The target is a PhnB-like domain-containing protein from Bacillota.

Target sequence: MLIPHLHFNGNCKEAISLYEKAFNTKADSIIQNSDYAPEEYKNDNRIAHAVMPIHGQKVFFNDRFGKKDTSTDIAVHLIVMFKSEADLLSCYDIMKEGSTTIDPLETLPYSPLAVQFIDKFGVQWGFMVDPSGEG

Starting minibinder sequence: SKERKMEIYKPFTHEGKPYTALLIDDNGKASMRVRLPDSDELVEYSKLSKEDKEIVHDAISSGRALVYEKEVN

A model of the two together, with the target as the first chain:
């Protein structure tokens, strides 16, 4: 499965409203920072996570505010869900040449294997094995 | 009645240690729990130390967050 992840700089809520109108669709979930942490982030309407079907494709959304995310203005990162570790490794072995690693190959909680990188053409990828094995 | 619960997993590493932020959307009511590196337990975000709250918030507010979703009955 391929899932686009769109990153905004504080205006994600406005963008979601525009896309709902333009694509005649509705976000399936919208979680603001104030929704999960009302005391820490009172009145913070920045988006921690949102998901919307656009032409039948699941799309993820968030707002970027972390100081550690100063290295990129990339607005889109592509998530690829693999069925197996072997499929992920075969693909990454080809694509890693000339890439910049964001998060190296590691076993993560709730995923047997994941890697995040920017390929030599400037495209950001997040590879992850689907924990269900369904891909 | 339409009951819908979504679990949104945001795994990341911080200083070589694995974390997972679990955002929960339970019929429009949102919460967050976190798995810290040294525990198998999920801790409510409000009960985290100030340092751990900042680590988690910075990670999920980045252009590099990995995401896995599943619907739960």
């Amino acid at each position: 499965m391929l899932i686009p992840h769109l990153h905004f700089n504080g205006n994600c809520k406005e963008a979601i409203s525009l896309y709902e109108k333009a694509f005649n669709t509705k976000a399936d979930s919208i979680i603001q920072n104030s929704d999960y942490a009302p005391e820490e982030y009172k009145n913070d309407n920045r988006i921690a996570h949102a998901v919307m079907p656009i032409h039948g494709q699941k799309v993820f959304f968030n707002d970027r505010f972390g100081k550690k995310d100063t290295s990129t203005d990339i607005a889109v990162h592509l998530i690829v869900m693999f069925k197996s570790e072997a499929d992920l490794l075969s693909c990454y072995d080809i694509m890693k040449e000339g890439s910049t690693t964001i998060d190296p190959l590691e076993t993560l909680p709730y995923s047997p294997l994941a890697v995040q990188f920017i390929d030599k053409f400037g495209v950001q990828w997040g590879f992850m094995v689907d924990p269900s094995g369904e891909g | 009645s339409k009951e819908r619960k979504m679990e949104i997993y945001k795994p990341f590493t911080h200083e070589g240690k694995p974390y997972t932020a679990l955002l929960i959307d339970d019929n429009g009511k949102a919460s967050m729990r976190v798995r810290l590196p040294d525990s198998d337990e999920l801790v409510e975000y409000s009960k985290l130390s100030k340092e751990d709250k900042e680590i988690v918030h910075d990670a999920i507010s980045s252009g590099r967050a990995l995401v896995y979703e599943k619907e739960v009955n």

All structures here are computed models, and all binding outcomes are predictions drawn from them, not measurements.

Do Tyr9Ile, Leu23Ala and Asp25Gly in the binder damage the interface? Yes, binding is predicted to suffer, so the starting design remains the parent sequence, on which new candidates are built. Ile9 still rests on target Tyr110, but Ala23 loses target Tyr36 and only grazes its Ile31, and Gly25 gives up a hydrogen bond to target Ser29. Trimming both side chains probably leaves this patch underfilled.

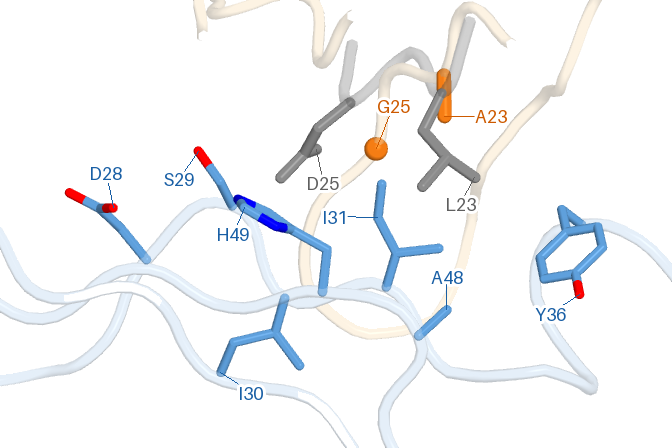
Leu23Ala and Asp25Gly, with old side chains gray, new ones orange, and target residues, including Ser29, Ile31 and Tyr36, blue. Dashes in these pictures mark polar contacts in a single prediction; the text follows the consensus of the predictions, so the two can differ.

Are Thr20Met, Ser31Met and Glu69Asn worth making? Probably not; binding is predicted to fall. Binder Glu69 lies against the target's His49, Val51 and Phe60, hydrogen bonds to that histidine and forms a salt bridge with target Lys58. The shorter, neutral Asn69 keeps only Phe60, which may explain the loss. Neither methionine makes much contact.

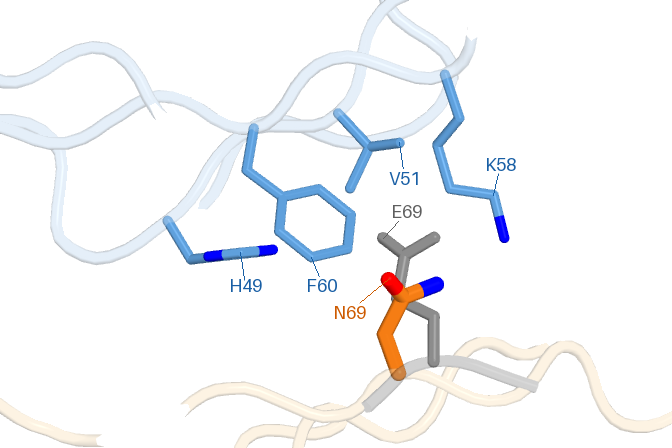
Glu69Asn with target His49, Val51, Lys58 and Phe60.

Would Ile8Phe, Tyr9Gly, Pro18Leu and Tyr68Glu mature affinity? No, predicted affinity erodes sharply, and the candidate has no reliable placement on the target. Binder Tyr68 normally covers the target's Met81, Met128 and Pro131, a nonpolar patch that likely suits a charge poorly. Glycine may also loosen the binder's first strand.

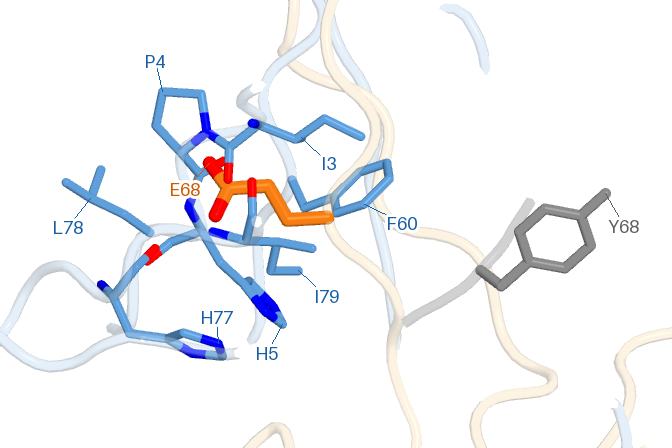
Tyr68Glu, overlaid on the parent sequence's pose, with target His5, Phe60 and Ile79.

Do Leu42Phe, Ser61Arg, Gly63Ser and Leu66Glu harm the interface? Yes, modelled binding suffers badly, and no dependable complex emerges. In the parent sequence, the backbone at Ser61 and Gly63 hydrogen bonds to the target's Phe65, Gly66 and Gln124. Larger residues may distort this loop, while Glu66 puts a charge where leucine lies against target Gly126.

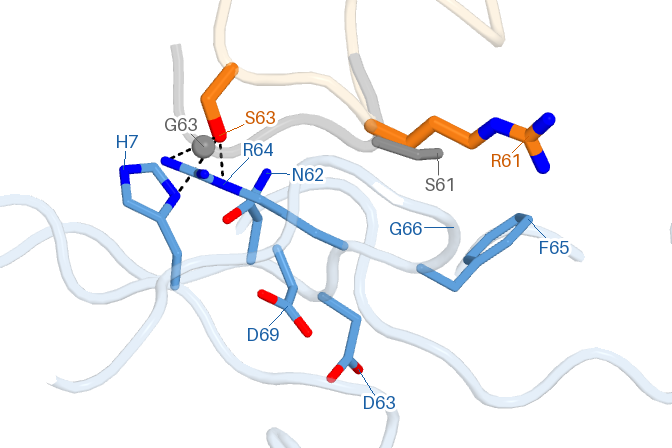
Ser61Arg and Gly63Ser with target Asn62, Arg64 and Phe65.

Is it worth introducing Thr13Lys, Tyr45Phe and Glu69Leu? Probably, yes. A gain in binding is predicted, and all three join the parent sequence. Lys13 forms a new salt bridge with target Glu106. Phe45 loses the hydrogen bond to target Tyr41 but keeps its packing and adds target Glu40. Leu69 gives up glutamate's polar bonds and sits against the target's Val51, Lys58 and Phe60, suggesting that nonpolar contact suffices there. No single mutation can be credited.

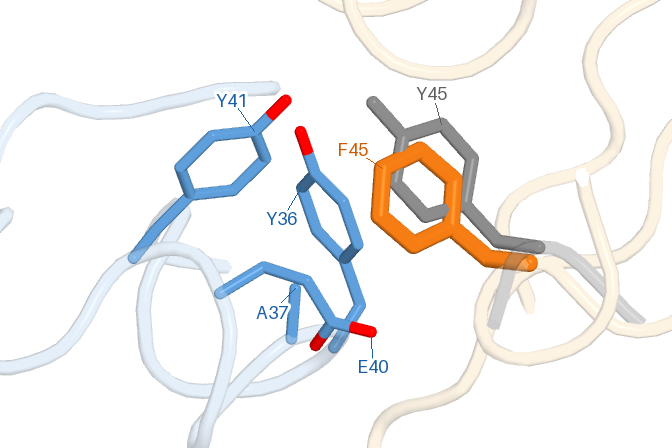
Tyr45Phe with target Tyr36, Ala37, Glu40 and Tyr41.

Do Thr20Asp, Phe45Leu and Arg64Glu count as affinity-maturing? No, computed affinity drops steeply, leaving the binding mode uncertain. Leu45 removes the ring that meets the target's Tyr36 and Tyr41. Glu64 reverses the charge of an arginine that hydrogen bonds to target Thr70 and the backbone of target Ile102. Either could be costly.

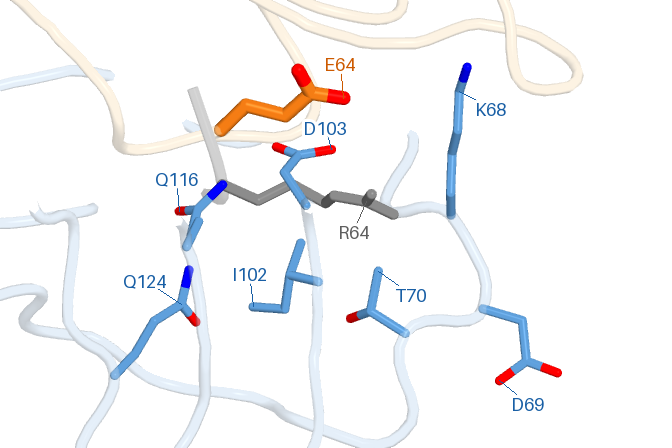
Arg64Glu with target Asp69, Thr70, Ile102 and Gln116.

Would Glu3His, Pro11Ala, Ala30Ile and Ser61Asn damage the interface? No, they are predicted to benefit binding, and all four are carried forward. Asn61 hydrogen bonds to the target's Asn33 and the backbone of its Ile47 and Asp63, as suits an amide that can both donate and accept. Ala11, with a backbone NH that proline lacks, gains a hydrogen bond to target Tyr110. The larger Ile30 reaches target Tyr36, while His3 makes no lasting contact.

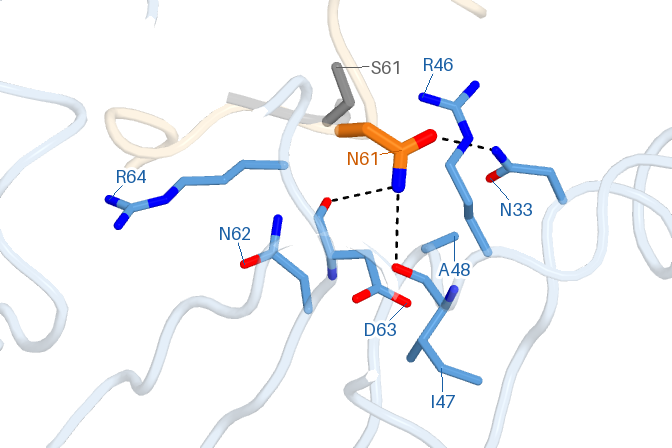
Ser61Asn with target Asn33, Arg46, Ile47 and Asp63.

What about Asn61Ser with Leu66Ile: worth it? Probably not; binding is predicted to fall a long way. Ser61 loses the asparagine's hydrogen bonds. Ile66 keeps target Met128 and adds target Gln116, but loses the target's Ile79 and Gly126 and a backbone hydrogen bond to its Tyr110. Both mutations plausibly contribute.

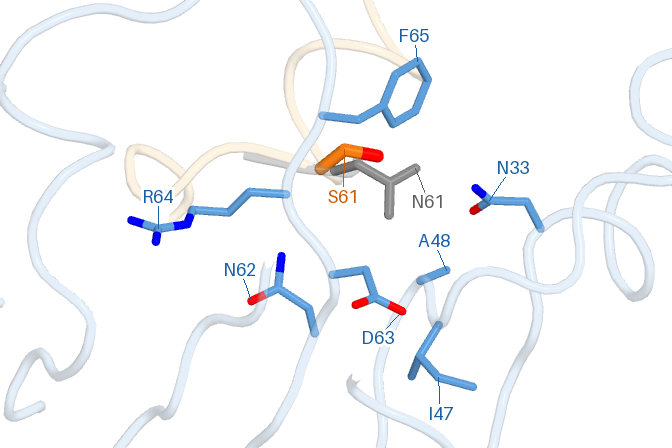
Asn61Ser with target Asn33, Ile47, Asp63 and Phe65.

Would Lys10Arg and Lys53Tyr mature affinity? No, they erode predicted affinity. Arg10 retains a hydrogen bond to the backbone of target Ala48 and adds one to target His49. Tyr53, however, trades a salt bridge with target Glu40 for contact with target Tyr41, and the lost charge pair may outweigh these gains.

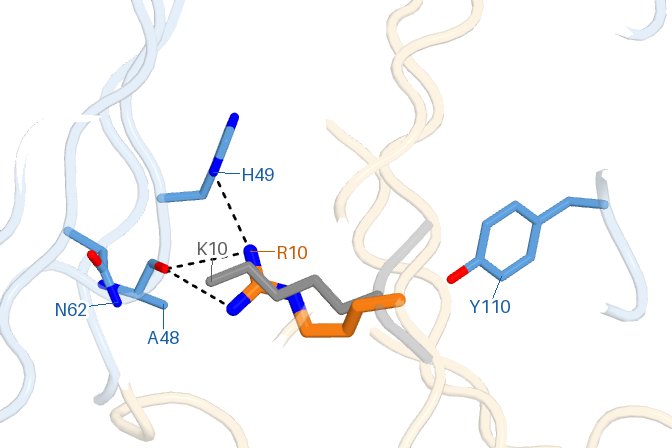
Lys10Arg with target Ala48 and His49.

Do Ser62Thr, Gly63Lys, Arg64Tyr and Leu66Tyr hurt the interface? Yes, binding is expected to suffer. Yet Lys63 gains a salt bridge with target Asp69, Tyr64 hydrogen bonds to the same residue, and Tyr66 spreads onto the target's Leu108, Ala114 and Val115. The contacts do not clearly explain the decline, although Lys63 approaches the like charge of target Arg64, and binder Tyr68 loses target Met128.

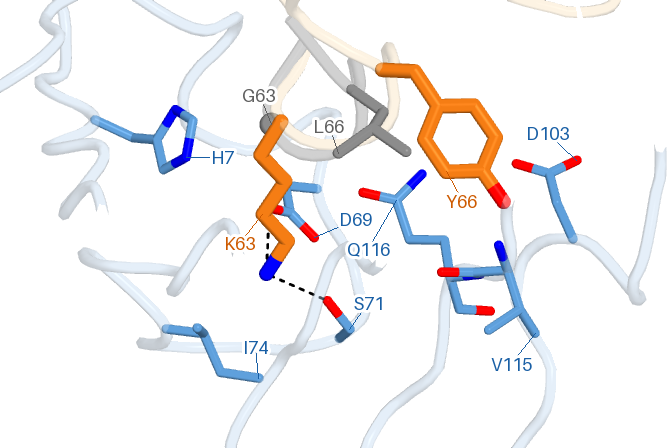
Leu66Tyr and Gly63Lys with target His7, Asp69, Val115 and Gln116.

Are Ile8Gln, Phe45Leu, Lys53Arg and Leu66Lys worthwhile? Probably not; a large loss of binding is predicted, with no trustworthy docking arrangement. Binder Leu66 nestles among the target's Ile79, Gly126 and Met128, where burying a lysine is likely expensive. The candidate also gives up the Phe45 ring and the nonpolar Ile8 beside target His49.

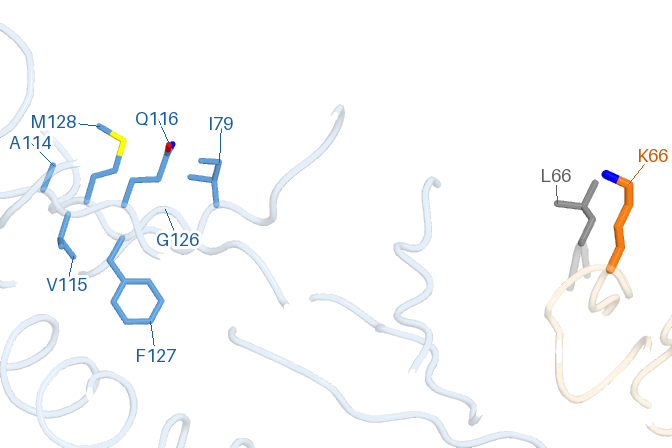
Leu66Lys with target Ile79, Gly126 and Met128.

Would Met32Leu, Arg35Leu and Tyr68Phe be considered affinity-maturing? No, predicted affinity stays about flat, and the parent sequence is retained. Leu32 and Leu35 preserve contact with the target's Tyr36 and Pro109, respectively. Phe68 loses target Tyr110 but still covers the target's Met81, Met128 and Pro131, suggesting that the ring matters more than the hydroxyl.

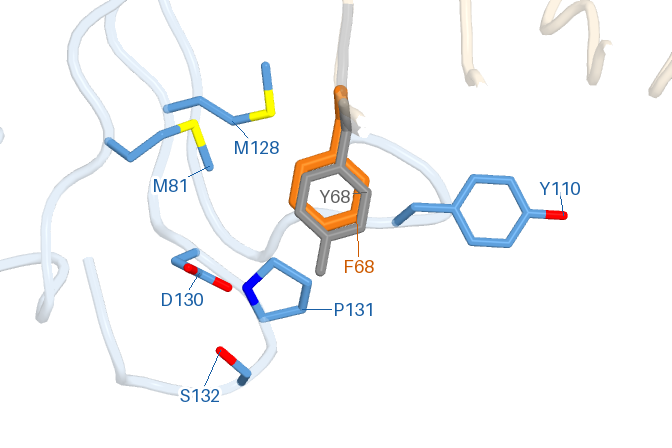
Tyr68Phe with target Met81, Tyr110, Met128 and Pro131.

Do Met32Ala and Asp58Glu damage the interface? No, modelled binding benefits, and both enter the parent sequence. Ala32 still touches target Tyr36, and Glu58 still touches target Phe65, so their own contacts leave the gain unexplained. Binder His57 and Asn61 now also meet that phenylalanine, which may reflect a better-seated helix and loop.

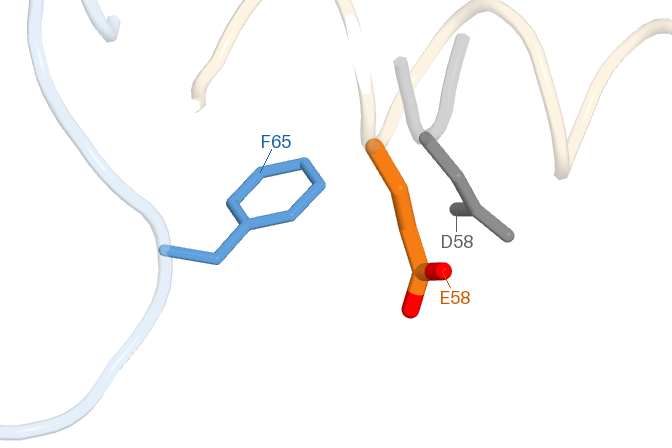
Asp58Glu with target Phe65.

Is a candidate with Thr20Val, Leu23Phe and Phe45Trp worth having? Probably not; binding is predicted to fall sharply. Val20 adds target Pro109, Phe23 adds target Ile31, and Trp45 hydrogen bonds to target Glu40. Elsewhere, though, binder Lys53 and His57 lose hydrogen bonds to the target's Tyr41 and Asp44. The bulkier rings may push their neighbours out of place.

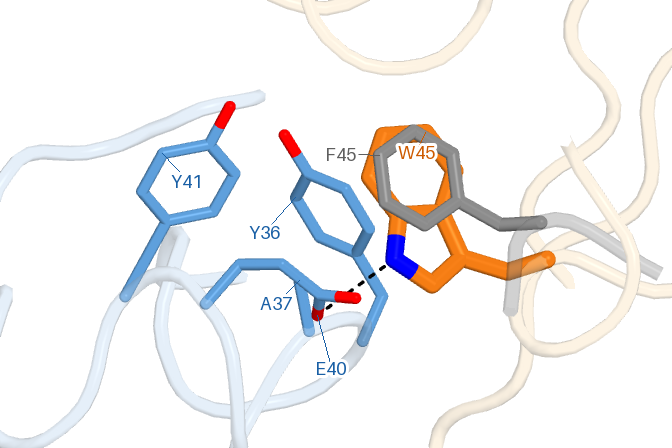
Phe45Trp with target Tyr36, Ala37, Glu40 and Tyr41.

Do Ile30Val and Val67Leu mature affinity? No, computed affinity declines. Val30 keeps the target's Ile31, Asp35 and Tyr36, and Leu67 keeps its His49 and Phe60. Binder Arg35 loses target Pro109 while binder Arg4 gains a salt bridge with target Asp28, so the contacts offer no clear cause.

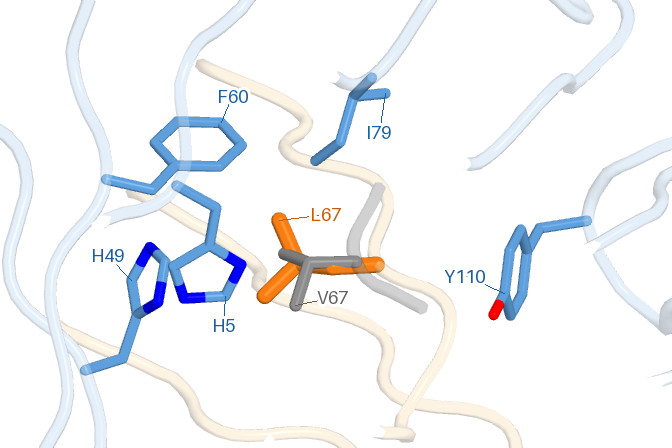
Val67Leu with target His5, His49 and Phe60.

Would Asp25Tyr, Ala32Glu, Leu66Val and Tyr68Arg harm the interface? Yes, predicted binding suffers severely, and the binder finds no convincing position. Arg68 likely fits poorly on the nonpolar patch around target Met81. The other mutations replace the binder's partners for the target's Ser29, Tyr36 and Gly126, so the blame may be shared.

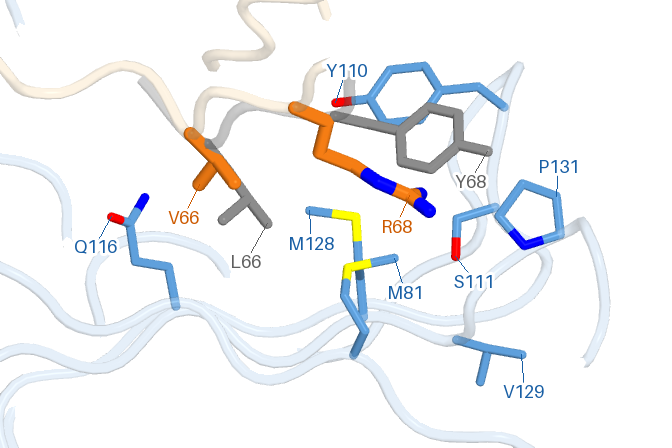
Leu66Val and Tyr68Arg, overlaid on the parent sequence's pose, with target Met81, Tyr110 and Met128.

Are Ile8Ala, Glu15Asp, Asn61Ser and Tyr68Phe worth a try? Probably not; a steep fall in binding is expected. Ala8 and Phe68 keep their partners, and Asp15 has no steady one. Ser61 holds target Phe65 but loses hydrogen bonds to the target's Asn33, Ile47 and Asp63. This again suggests that asparagine matters, although binder Leu66 also loses its hold on the target's Tyr110 and Met128.

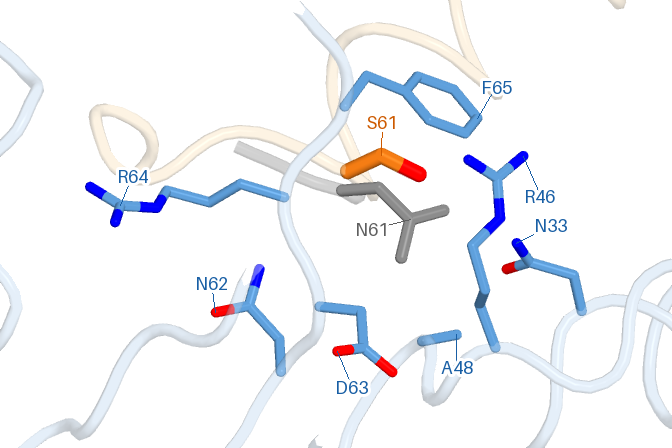
Asn61Ser with target Asn33, Asp63 and Phe65.

Would Glu58Arg and Leu69Arg mature affinity? No, they lower predicted affinity. Both arginines preserve the earlier packing, but Arg69 brings a positive charge close to target Lys58, and binder Glu71 loses its salbridge partner in that lysine. Repulsion is a plausible cause.

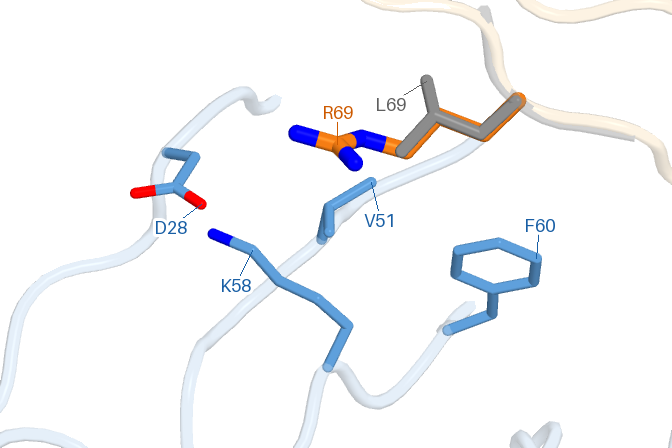
Leu69Arg with target Val51, Lys58 and Phe60.

Do Leu23Glu, Arg35Lys, Phe45Met and Arg64Gln damage the interface? Yes, binding is predicted to suffer greatly, and the modelled complex is too uncertain to interpret. Binder Leu23 and Phe45 both lean on target Tyr36 in the parent sequence. Charging one and removing the other's ring may undo that cluster.

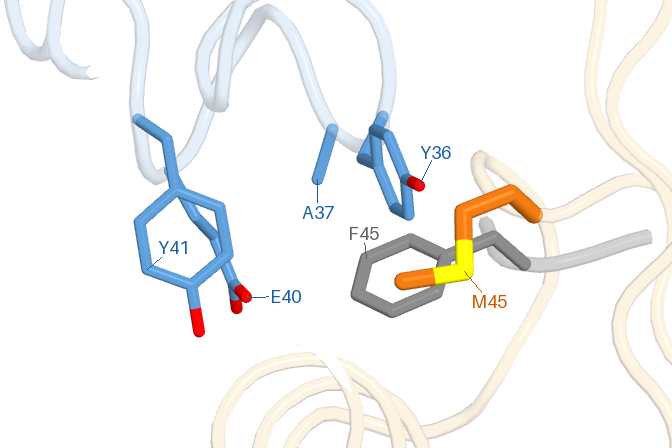
Phe45Met with target Tyr36, Ala37, Glu40 and Tyr41.

The best design carries Glu3His, Pro11Ala, Thr13Lys, Ala30Ile, Met32Ala, Tyr45Phe, Asp58Glu, Ser61Asn and Glu69Leu, and is predicted to bind far better than the start.

Final sequence: SKHRKMEIYKAFKHEGKPYTALLIDDNGKISARVRLPDSDELVEFSKLSKEDKEIVHEAINSGRALVYLKEVN

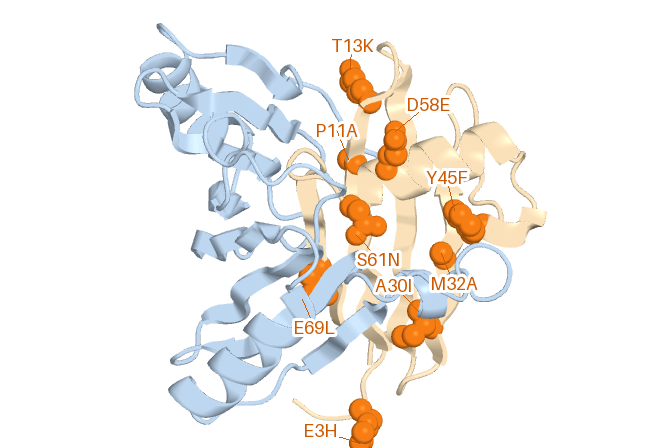
The final complex, with the target pale blue, the binder pale orange and side chains that differ from the start as orange spheres.

What does this target want from a binder? Every candidate combines mutations, so preferences at single positions are inferences. The predictions favor nonpolar side chains of the right size: binder Leu23, Ile30, a small Ala32 and an aromatic Phe45 around target Tyr36. Along the binder's last strand, they favor Leu66 against target Gly126, Val67 and Leu69 over target Phe60, and a ring at 68 on the target's Met81, Met128 and Pro131.

Among polar contacts, they favor binder Asn61 bonding to the target's Asn33 and nearby backbone, Gly63 in the same loop, and a free backbone NH at binder position 11 beside target Tyr110. Binder Lys13, Lys53 and Glu71 complement the charges of the target's Glu106, Glu40 and Lys58, respectively.

The predictions argue against charges at binder positions 23, 66 and 68, a positive charge beside target Lys58, shortening binder Asn61 to serine, and replacing binder Phe45 with leucine, methionine or tryptophan. Extra bulk that adds contacts does not reliably improve predicted binding.